# Substitutions in a nanobody designed against a Bizionia DUF4625 protein

The starting design was a 115-residue nanobody set against strand residues of a DUF4625 domain-containing protein from Bizionia, whose sequence here may represent a single domain. All structures and effects described were computed, and binding was never measured.

Target: MKKLIICLFAILTVSCSLSDDTETTYIELLPIESATVPEEFVRGETYDILVRFKIPTECHAYKDIYMQTEIGSVMIAIMSTVYSGDFDCPIINTDNTVEKSFTFKPLNQDLYVLKFWLGLNADGEDDYLIFEVPVVD

Starting design: QVQLQESGGGLVQPGGSLRLSCAASGSISSFYQVGWYRQPPGKQREWVATILSTGMNFYADSVKGRFAISRDNAKNTVYLQMNDLKPEDTAVYYCNAAEGGDPSWGQGTQVTVSS

Computed backbone of the complex, before any changes:
């Protein structure tokens, strides 16, 4: 029995020894669910801005908070790494809200418009949760 | 599944430019995200840039300001304009379209930046 198991493992390892890495990764943006942003900034103070989002499947992993400076605003989105291959990616049905933060230091503007990406709306357009945060001195 | 074919790679000197194309067999506009990835010699494949169906785009820090991703829906093609190329940009470049956890990859195009 033990020798037969060793032979079966040898057969399986030969099949798996093709050096075939069927796992690949790619980047997927995840919609933000909510954010905690102060009602105002004090100029030059550093703030931790909180973002909450869900991980949709067991094959998604949080990667980073992506920030992009735009004319008159800052866009924020969640980057995830998605693992793909010959395996199942179960949907996560439990409460799996994840909270992350980024630091923000208001300097040169009197108003910051923070746009948190919510994904696409029904019309296929980007949707945003928008905070207009005045800077006080 | 959509089939993707990369082209436009080649040998270029440091500081030079190349434009990569990713031609799709189906409508590229129906994909939520289309991206460029690269695999440098002896390294794992790494993300370079992504363009959304809305035209919004994102870049890895190492290429920000030098590379530009764009799309032409009439030609079913996504582009990567690479400027100010450096030896560390040497890699096989792949395009990727992913929808619902079922990604499509091209076969890759070689970019070599060497003096």
């Amino acid at each position: 029995m033990k020798k037969l198991i060793i032979c079966l493992f040898a057969i399986l390892t030969v099949s798996c020894s093709l050096s075939d890495d069927t796992e690949t990764t790619y980047i997927e943006l995840l919609p933000i669910e909510s954010a905690t942003v102060p009602e105002e900034f004090v100029r030059g103070e550093t703030y931790d801005i909180l973002v909450r989002f869900k991980i949709p499947t067991e094959c998604h992993a949080y990667k980073d908070i992506y920030m992009q400076t735009e004319i008159g605003s800052v866009m924020i989105a969640i980057m995830s790494t998605v693992y793909s291959g010959d395996f199942d990616c179960p949907i996560i049905n439990t409460d799996n809200t994840v909270e992350k933060s980024f630091t923000f230091k208001p300097l040169n503007q009197d108003l910051y418009v923070l746009k948190f990406w919510l994904g696409l709306n029904a019309d296929g357009e980007d949707d945003y949760l928008i905070f207009e945060v005045p800077v006080v001195d | 599944q959509v089939q993707l074919q990369e082209s436009g790679g080649g040998l270029v000197q440091p500081g030079g430019s190349l434009r990569l194309s990713c031609a799709a067999s189906g409508s590229i506009s129906s994909f939520y995200q289309v991206g460029w990835y690269r695999q440098p010699p002896g390294k794992q494949r790494e993300w370079v840039a992504t363009i959304l169906s809305t035209g919004m785009n994102f870049y890895a820090d190492s290429v920000k300001g030098r590379f530009a991703i764009s799309r032409d829906n009439a030609k079913n093609t996504v582009y990567l304009q690479m400027n100010d190329l450096k030896p560390e940009d040497t890699a096989v470049y792949y395009c990727n379209a992913a929808e619902g956890g079922d990604p499509s990859w091209g076969q890759g195009t070689q970019v070599t930046v060497s003096s």

Residues are numbered sequentially along each chain, without an antibody numbering scheme. The binder's framework residues Y37 and W105 and CDR3 residues A98 and P103 gathered around target Y26, while its W47 lay against target I27 and M79. Binder Y32 in CDR1 and L52 and M56 in CDR2 met target W117, and binder F58 rested on target L29 and Y66. Hydrogen bonds tied the binder to target I27, Y66, Q68 and D126. Each variant was made from, and compared with, the running best.

## N57I/P103L

The N57I/P103L mutant was expected to bind the target far less avidly than the starting design. In CDR2, N57 had made a backbone hydrogen bond to target Q68, and in CDR3, P103 had rested on target Y26 and S84. Neither replacement kept a steady contact, and the binder shifted, also loosening its hold on target Y26, E28 and W117. Either substitution could have been responsible.

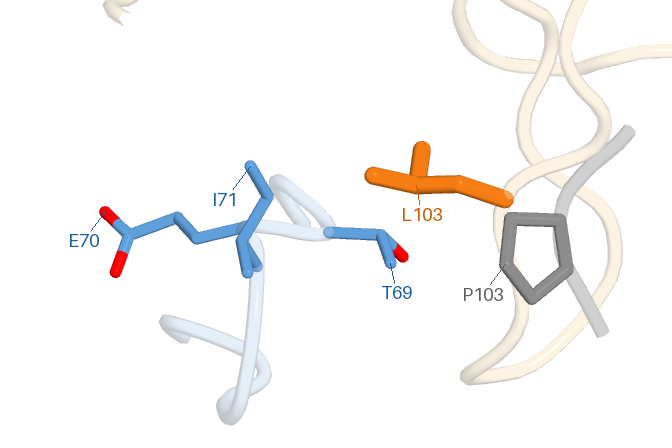
P103L near target T69, E70 and I71, with the old binder overlaid on the new pose; close-ups show old side chains in gray, new ones in orange and target residues in blue. Only one of the repeated predictions is pictured each time, with dashes for its possible hydrogen bonds; the discussion ignores those that don't recur across predictions.

## Y59L/G101Y

Y59L/G101Y was predicted to destabilize the complex. CDR2 residue 59 lost its backbone hydrogen bond to target Y66, which the leucine only grazed. In CDR3, tyrosine reached target T57 and I91, where glycine had merely brushed Y26 and S84. The new packing may not have repaid the lost bond, although the substitutions were not tested separately.

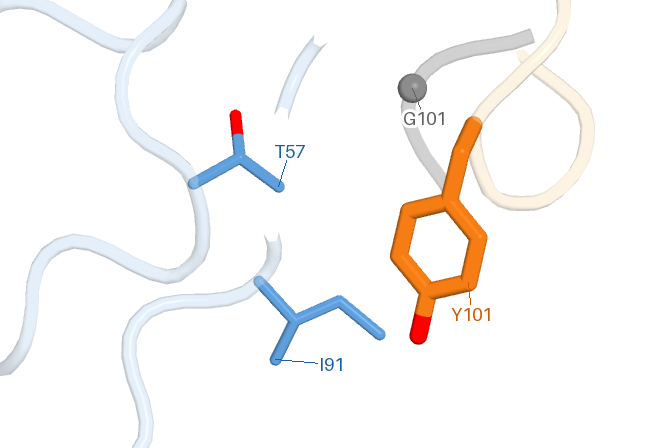
G101Y with target T57 and I91, the old binder overlaid on the new pose.

## F58L

The F58L variant was predicted to bind the target better, and it became the running best. Leucine at this CDR2 position lay against target L29 and Y66, just as phenylalanine had. The unchanged partners leave the gain unexplained, but a smaller, more flexible hydrophobic side chain may have fitted between them more easily.

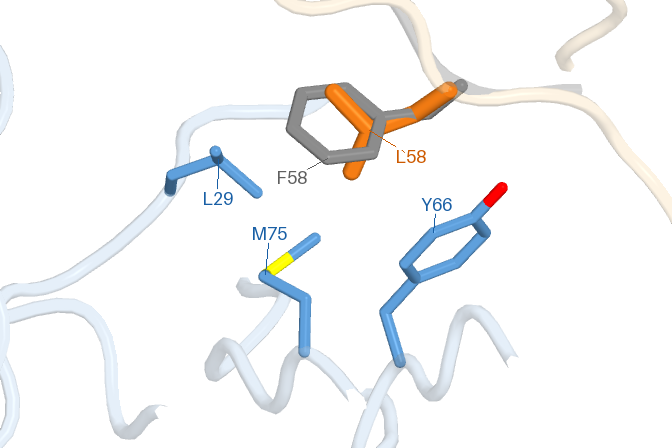
F58L with target L29, Y66 and M75.

## L58W

With L58W, predicted binding deteriorated sharply. Tryptophan still met target L29 and Y66, and binder Q33 even gained a hydrogen bond to the backbone of target L29. Since leucine outperformed both aromatic residues, the likeliest inference was that this site accommodated bulk poorly.

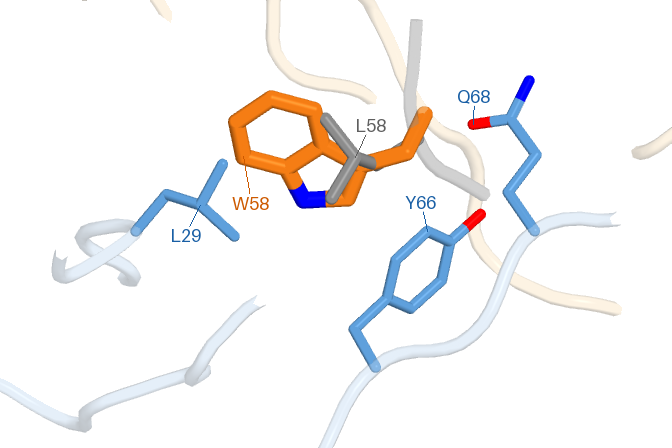
L58W with target L29, Y66 and Q68.

## Q33K

The Q33K mutant was expected to bind far less avidly than the running best. Glutamine in CDR1 had lain against target E28, so lysine might seem a natural partner for that acid, yet the variant could not be placed reliably on the target. Perhaps the neutral amide, which both donates and accepts hydrogen bonds, suited the neighboring strand better than a charge.

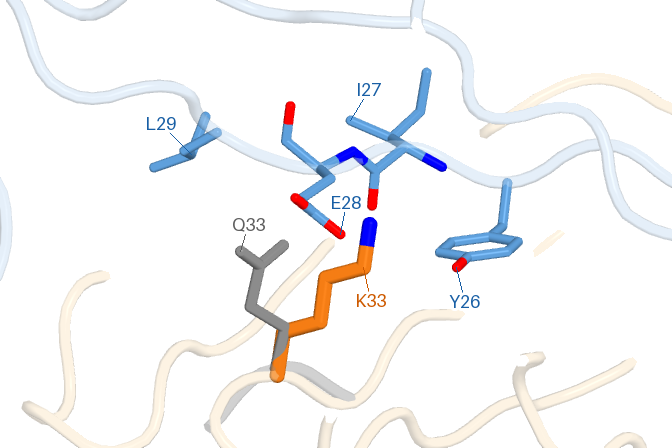
Q33K beside target Y26, I27, E28 and L29, with the variant overlaid on the earlier pose.

## Q33R/L58W

Q33R/L58W greatly destabilized the modelled complex. No dependable pose emerged to show what replaced the contacts of binder Q33 with target E28, or of binder L58 with target L29 and Y66. Tryptophan had already been costly alone, so arginine's own effect remained unknown, but it offered no rescue.

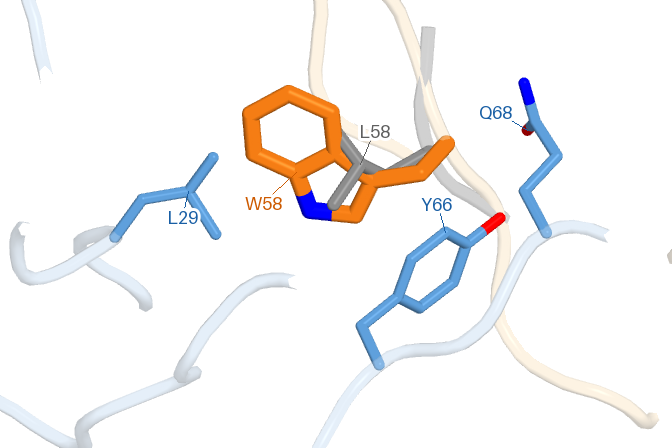
L58W beside target L29, Y66 and Q68, with the variant overlaid on the earlier pose.

## Y32R/E99K

The Y32R/E99K variant was predicted to bind better, and both substitutions joined F58L in the running best. In CDR1, Y32 had packed against target W117 and L120 and hydrogen-bonded to D126, whereas arginine held no lasting contact. CDR3 residue 99 had none before or after. Direct contacts therefore did not explain the gain, though the added positive charge may have complemented this acidic target from a distance.

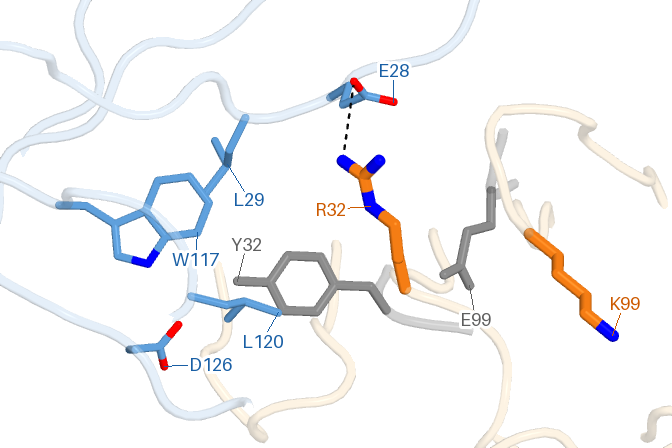
Y32R and E99K with target E28, L29, W117, L120 and D126.

## T54N/N96I

For T54N/N96I, predicted binding fell steeply. In CDR2, T54 had touched target E125 and hydrogen-bonded to D126; asparagine bonded to D126 through its backbone and also to target Y128. In CDR3, isoleucine pressed against target Y26, which N96 had only skimmed. Binder W47 gained contact with target Y66 and binder S53 bonded to target D126, but binder M56 left target W117. That hydrophobic loss may have outweighed the additions.

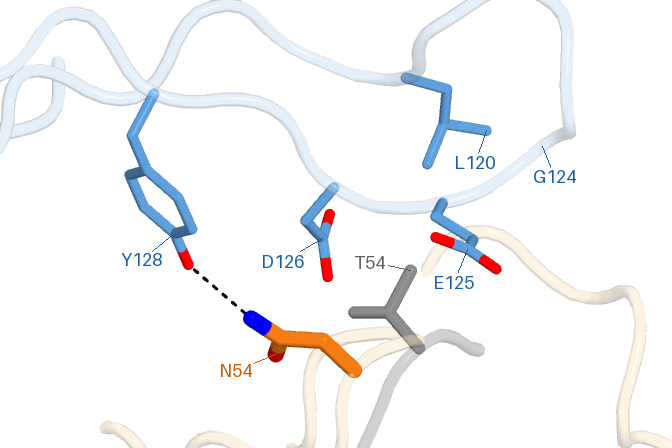
T54N with target L120, G124, E125, D126 and Y128.

## L58Q/P103R

The L58Q/P103R mutant was expected to bind much less avidly than the running best. Its position on the target was uncertain. Glutamine put a polar group where leucine had met target L29 and Y66, and arginine put a long, charged chain where proline had met target Y26 and S84. Either could plausibly have disrupted the packing.

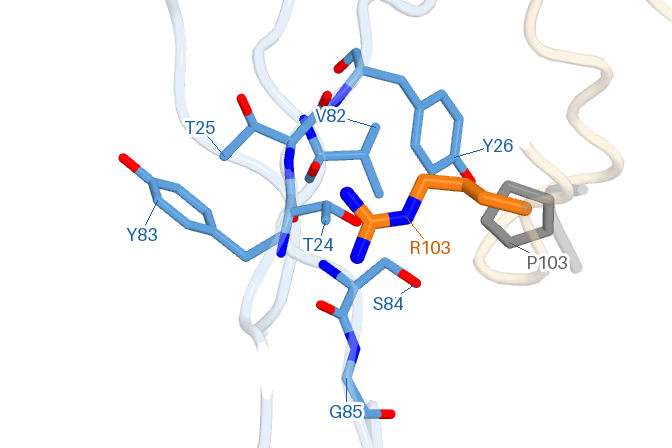
P103R beside target T24 to Y26 and V82 to G85, with the variant overlaid on the earlier pose.

## T54I/L58N

T54I/L58N was predicted to destabilize the complex severely. Again, no trustworthy pose was found. Isoleucine lacked threonine's hydroxyl for bonding to target D126, while asparagine offered a poor hydrophobic partner to target L29 and Y66. Both substitutions appeared mismatched to their surroundings, and their costs could not be separated.

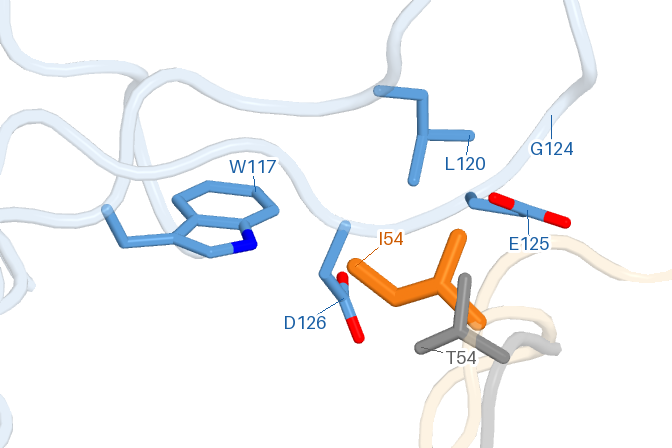
T54I beside target W117, L120, G124, E125 and D126, with the variant overlaid on the earlier pose.

## P103N

The P103N variant was predicted to bind about as well as the running best. Asparagine kept proline's contact with target Y26 and formed a hydrogen bond to target S84. Proline was thus apparently dispensable, but the new bond brought no evident advantage, and the substitution was not retained.

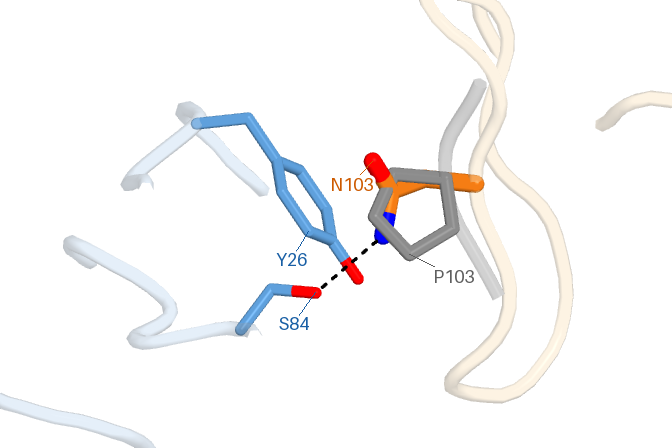
P103N with target Y26 and S84.

## T54Q/L58D

With T54Q/L58D, computed binding deteriorated greatly. The binder moved, leaving Q54 with only a backbone hydrogen bond to target D126, and D58 touching target Y66 but no longer L29. Target D126 gained a salt bridge with binder R32 and a hydrogen bond with binder S53. Target Y66 gained binder L52 as a neighbor but lost binder K64 and the backbone bond from binder Y59. A carboxylate at a hydrophobic site may have driven the shift, though glutamine could have contributed.

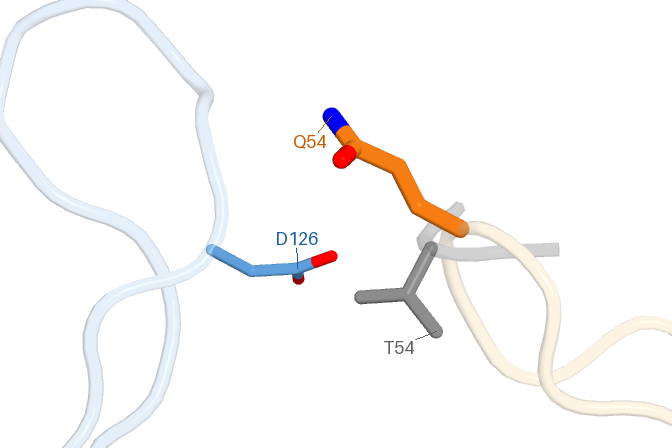
T54Q with target D126, the old binder overlaid on the new pose.

## T54M/N57L

The T54M/N57L mutant was expected to bind far less avidly than the running best. Methionine stayed against target E125 and D126 but lost threonine's hydrogen bond. Leucine, like asparagine in the running best, only grazed target Y66 and Q68, and binder K64 lost contact with target Y66. Leaving the D126 carboxylate beside a nonpolar side chain was a plausible cost, though not an isolated one.

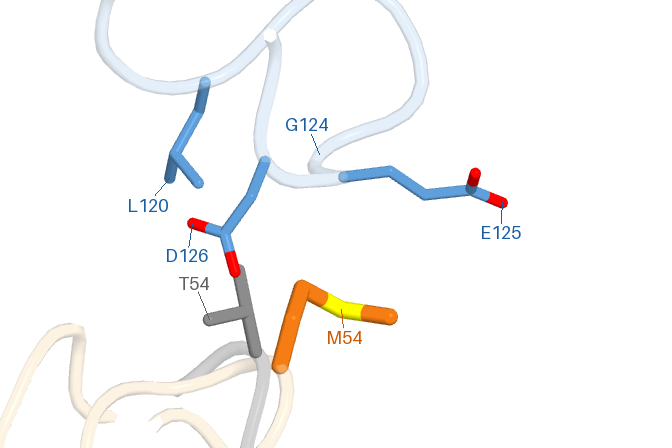
T54M with target L120, G124, E125 and D126.

## G101T

G101T left the predicted stability of the complex essentially unchanged and was not kept. Glycine had brushed target Y26, and threonine came only marginally into contact with target Y26, H60 and S84. This CDR3 position seemed too peripheral for a small side chain to matter.

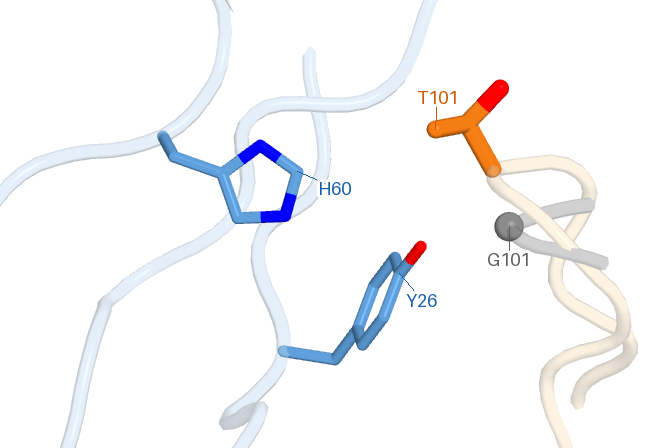
G101T with target Y26 and H60.

## N96H

The N96H variant was predicted to bind about equally well and was not carried forward. Histidine packed against target Y26, which asparagine had scarcely reached. That tyrosine was already surrounded by binder residues, so another ring may have had little to add.

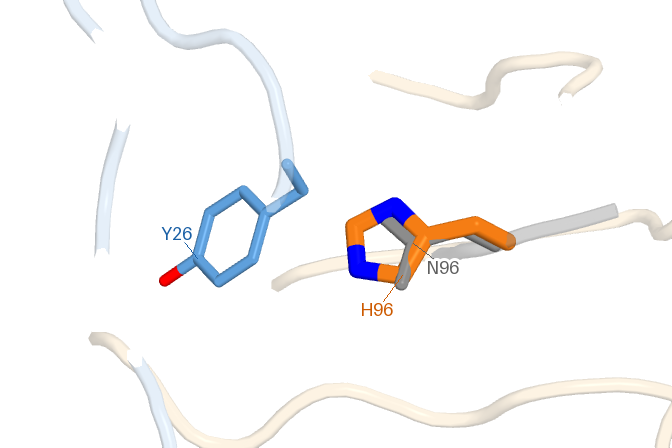
N96H with target Y26.

## S53R

With S53R, predicted binding held steady, and serine stayed. This CDR2 residue had made no consistent contact, and arginine merely brushed target L120. It formed no salt bridge, which suggested that extra positive charge was not helpful at every position.

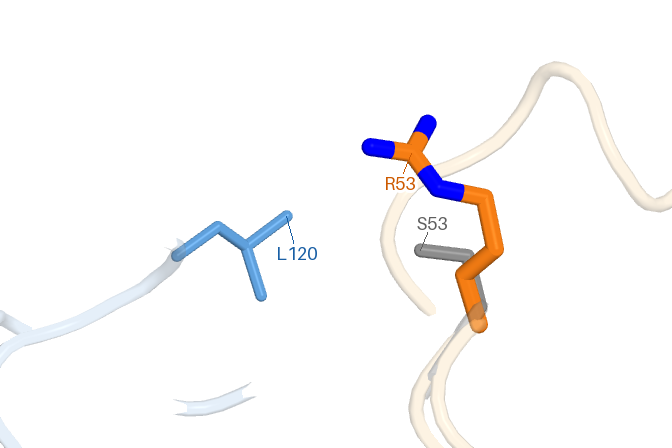
S53R with target L120.

## T54S/N57Q

The T54S/N57Q mutant was expected to bind more avidly than the running best, which it replaced. Serine kept the hydrogen bond to target D126 while giving up threonine's packing against E125 and D126. Glutamine, like asparagine, only skimmed target Y66 and Q68, and binder Q33 regained contact with target E28. A smaller hydroxyl-bearing residue may have let CDR2 settle more comfortably, but neither substitution could be credited alone.

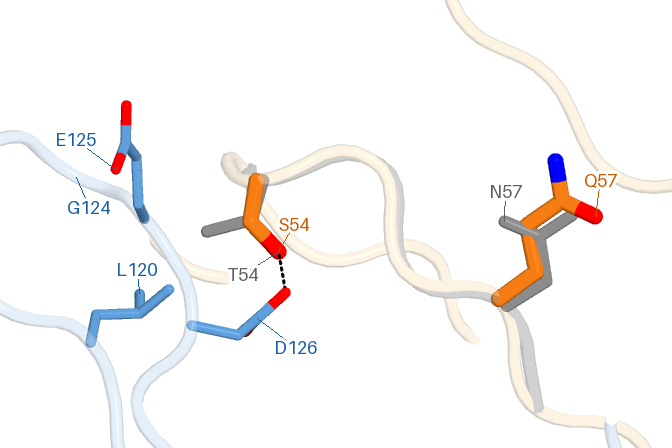
T54S and N57Q with target L120, G124, E125 and D126.

## The final design

The best design overall carried Y32R/T54S/N57Q/F58L/E99K and was predicted to bind far better than the start. In its confidently modelled interface, binder R32 lay against target L120, and binder Q33 hydrogen-bonded to the backbone of target I27.

Final design: QVQLQESGGGLVQPGGSLRLSCAASGSISSFRQVGWYRQPPGKQREWVATILSSGMQLYADSVKGRFAISRDNAKNTVYLQMNDLKPEDTAVYYCNAAKGGDPSWGQGTQVTVSS

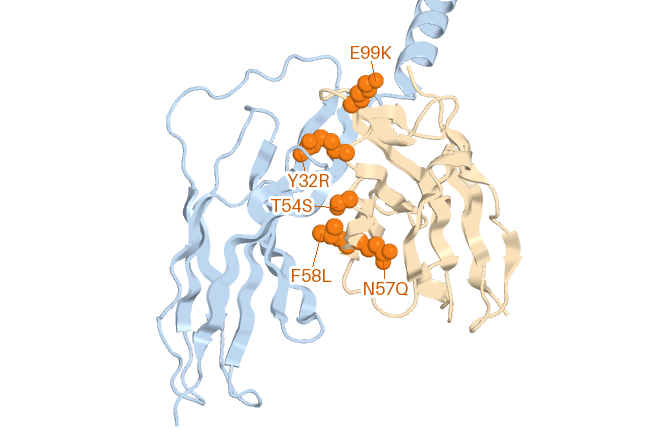
The final complex, with the target in pale blue, the binder in pale orange and side chains that differ from the start as orange spheres.

## What the target wants from a binder

The predictions favored keeping the main packing intact: binder Y37, N96, A98 and P103 around target Y26, binder W47 on target I27 and M79, and binder L52 and M56 on target W117. They also favored preserving the hydrogen bonds from binder Y37 to the target I27 backbone and from the binder Y59 backbone to target Y66.

At binder position 58, facing target L29 and Y66, a medium-sized aliphatic side chain did best. Tryptophan was strongly disfavored, as was every pair that placed a polar or charged residue there. At binder position 54, the favored designs offered target D126 a small hydroxyl-bearing residue, with serine accompanied by glutamine at 57; larger or nonpolar replacements appeared only in much poorer pairs. Binder position 33 preferred glutamine to lysine despite the nearby target E28.

Positive charge was favored jointly at binder positions 32 and 99, whereas modest new contacts at 53, 96, 101 and 103 brought no predicted gain. Overall, the predictions favored well-fitted side chains over additional contacts, and argued against bulk or polarity at 58, a positive charge at 33, and loss of the hydroxyl at 54.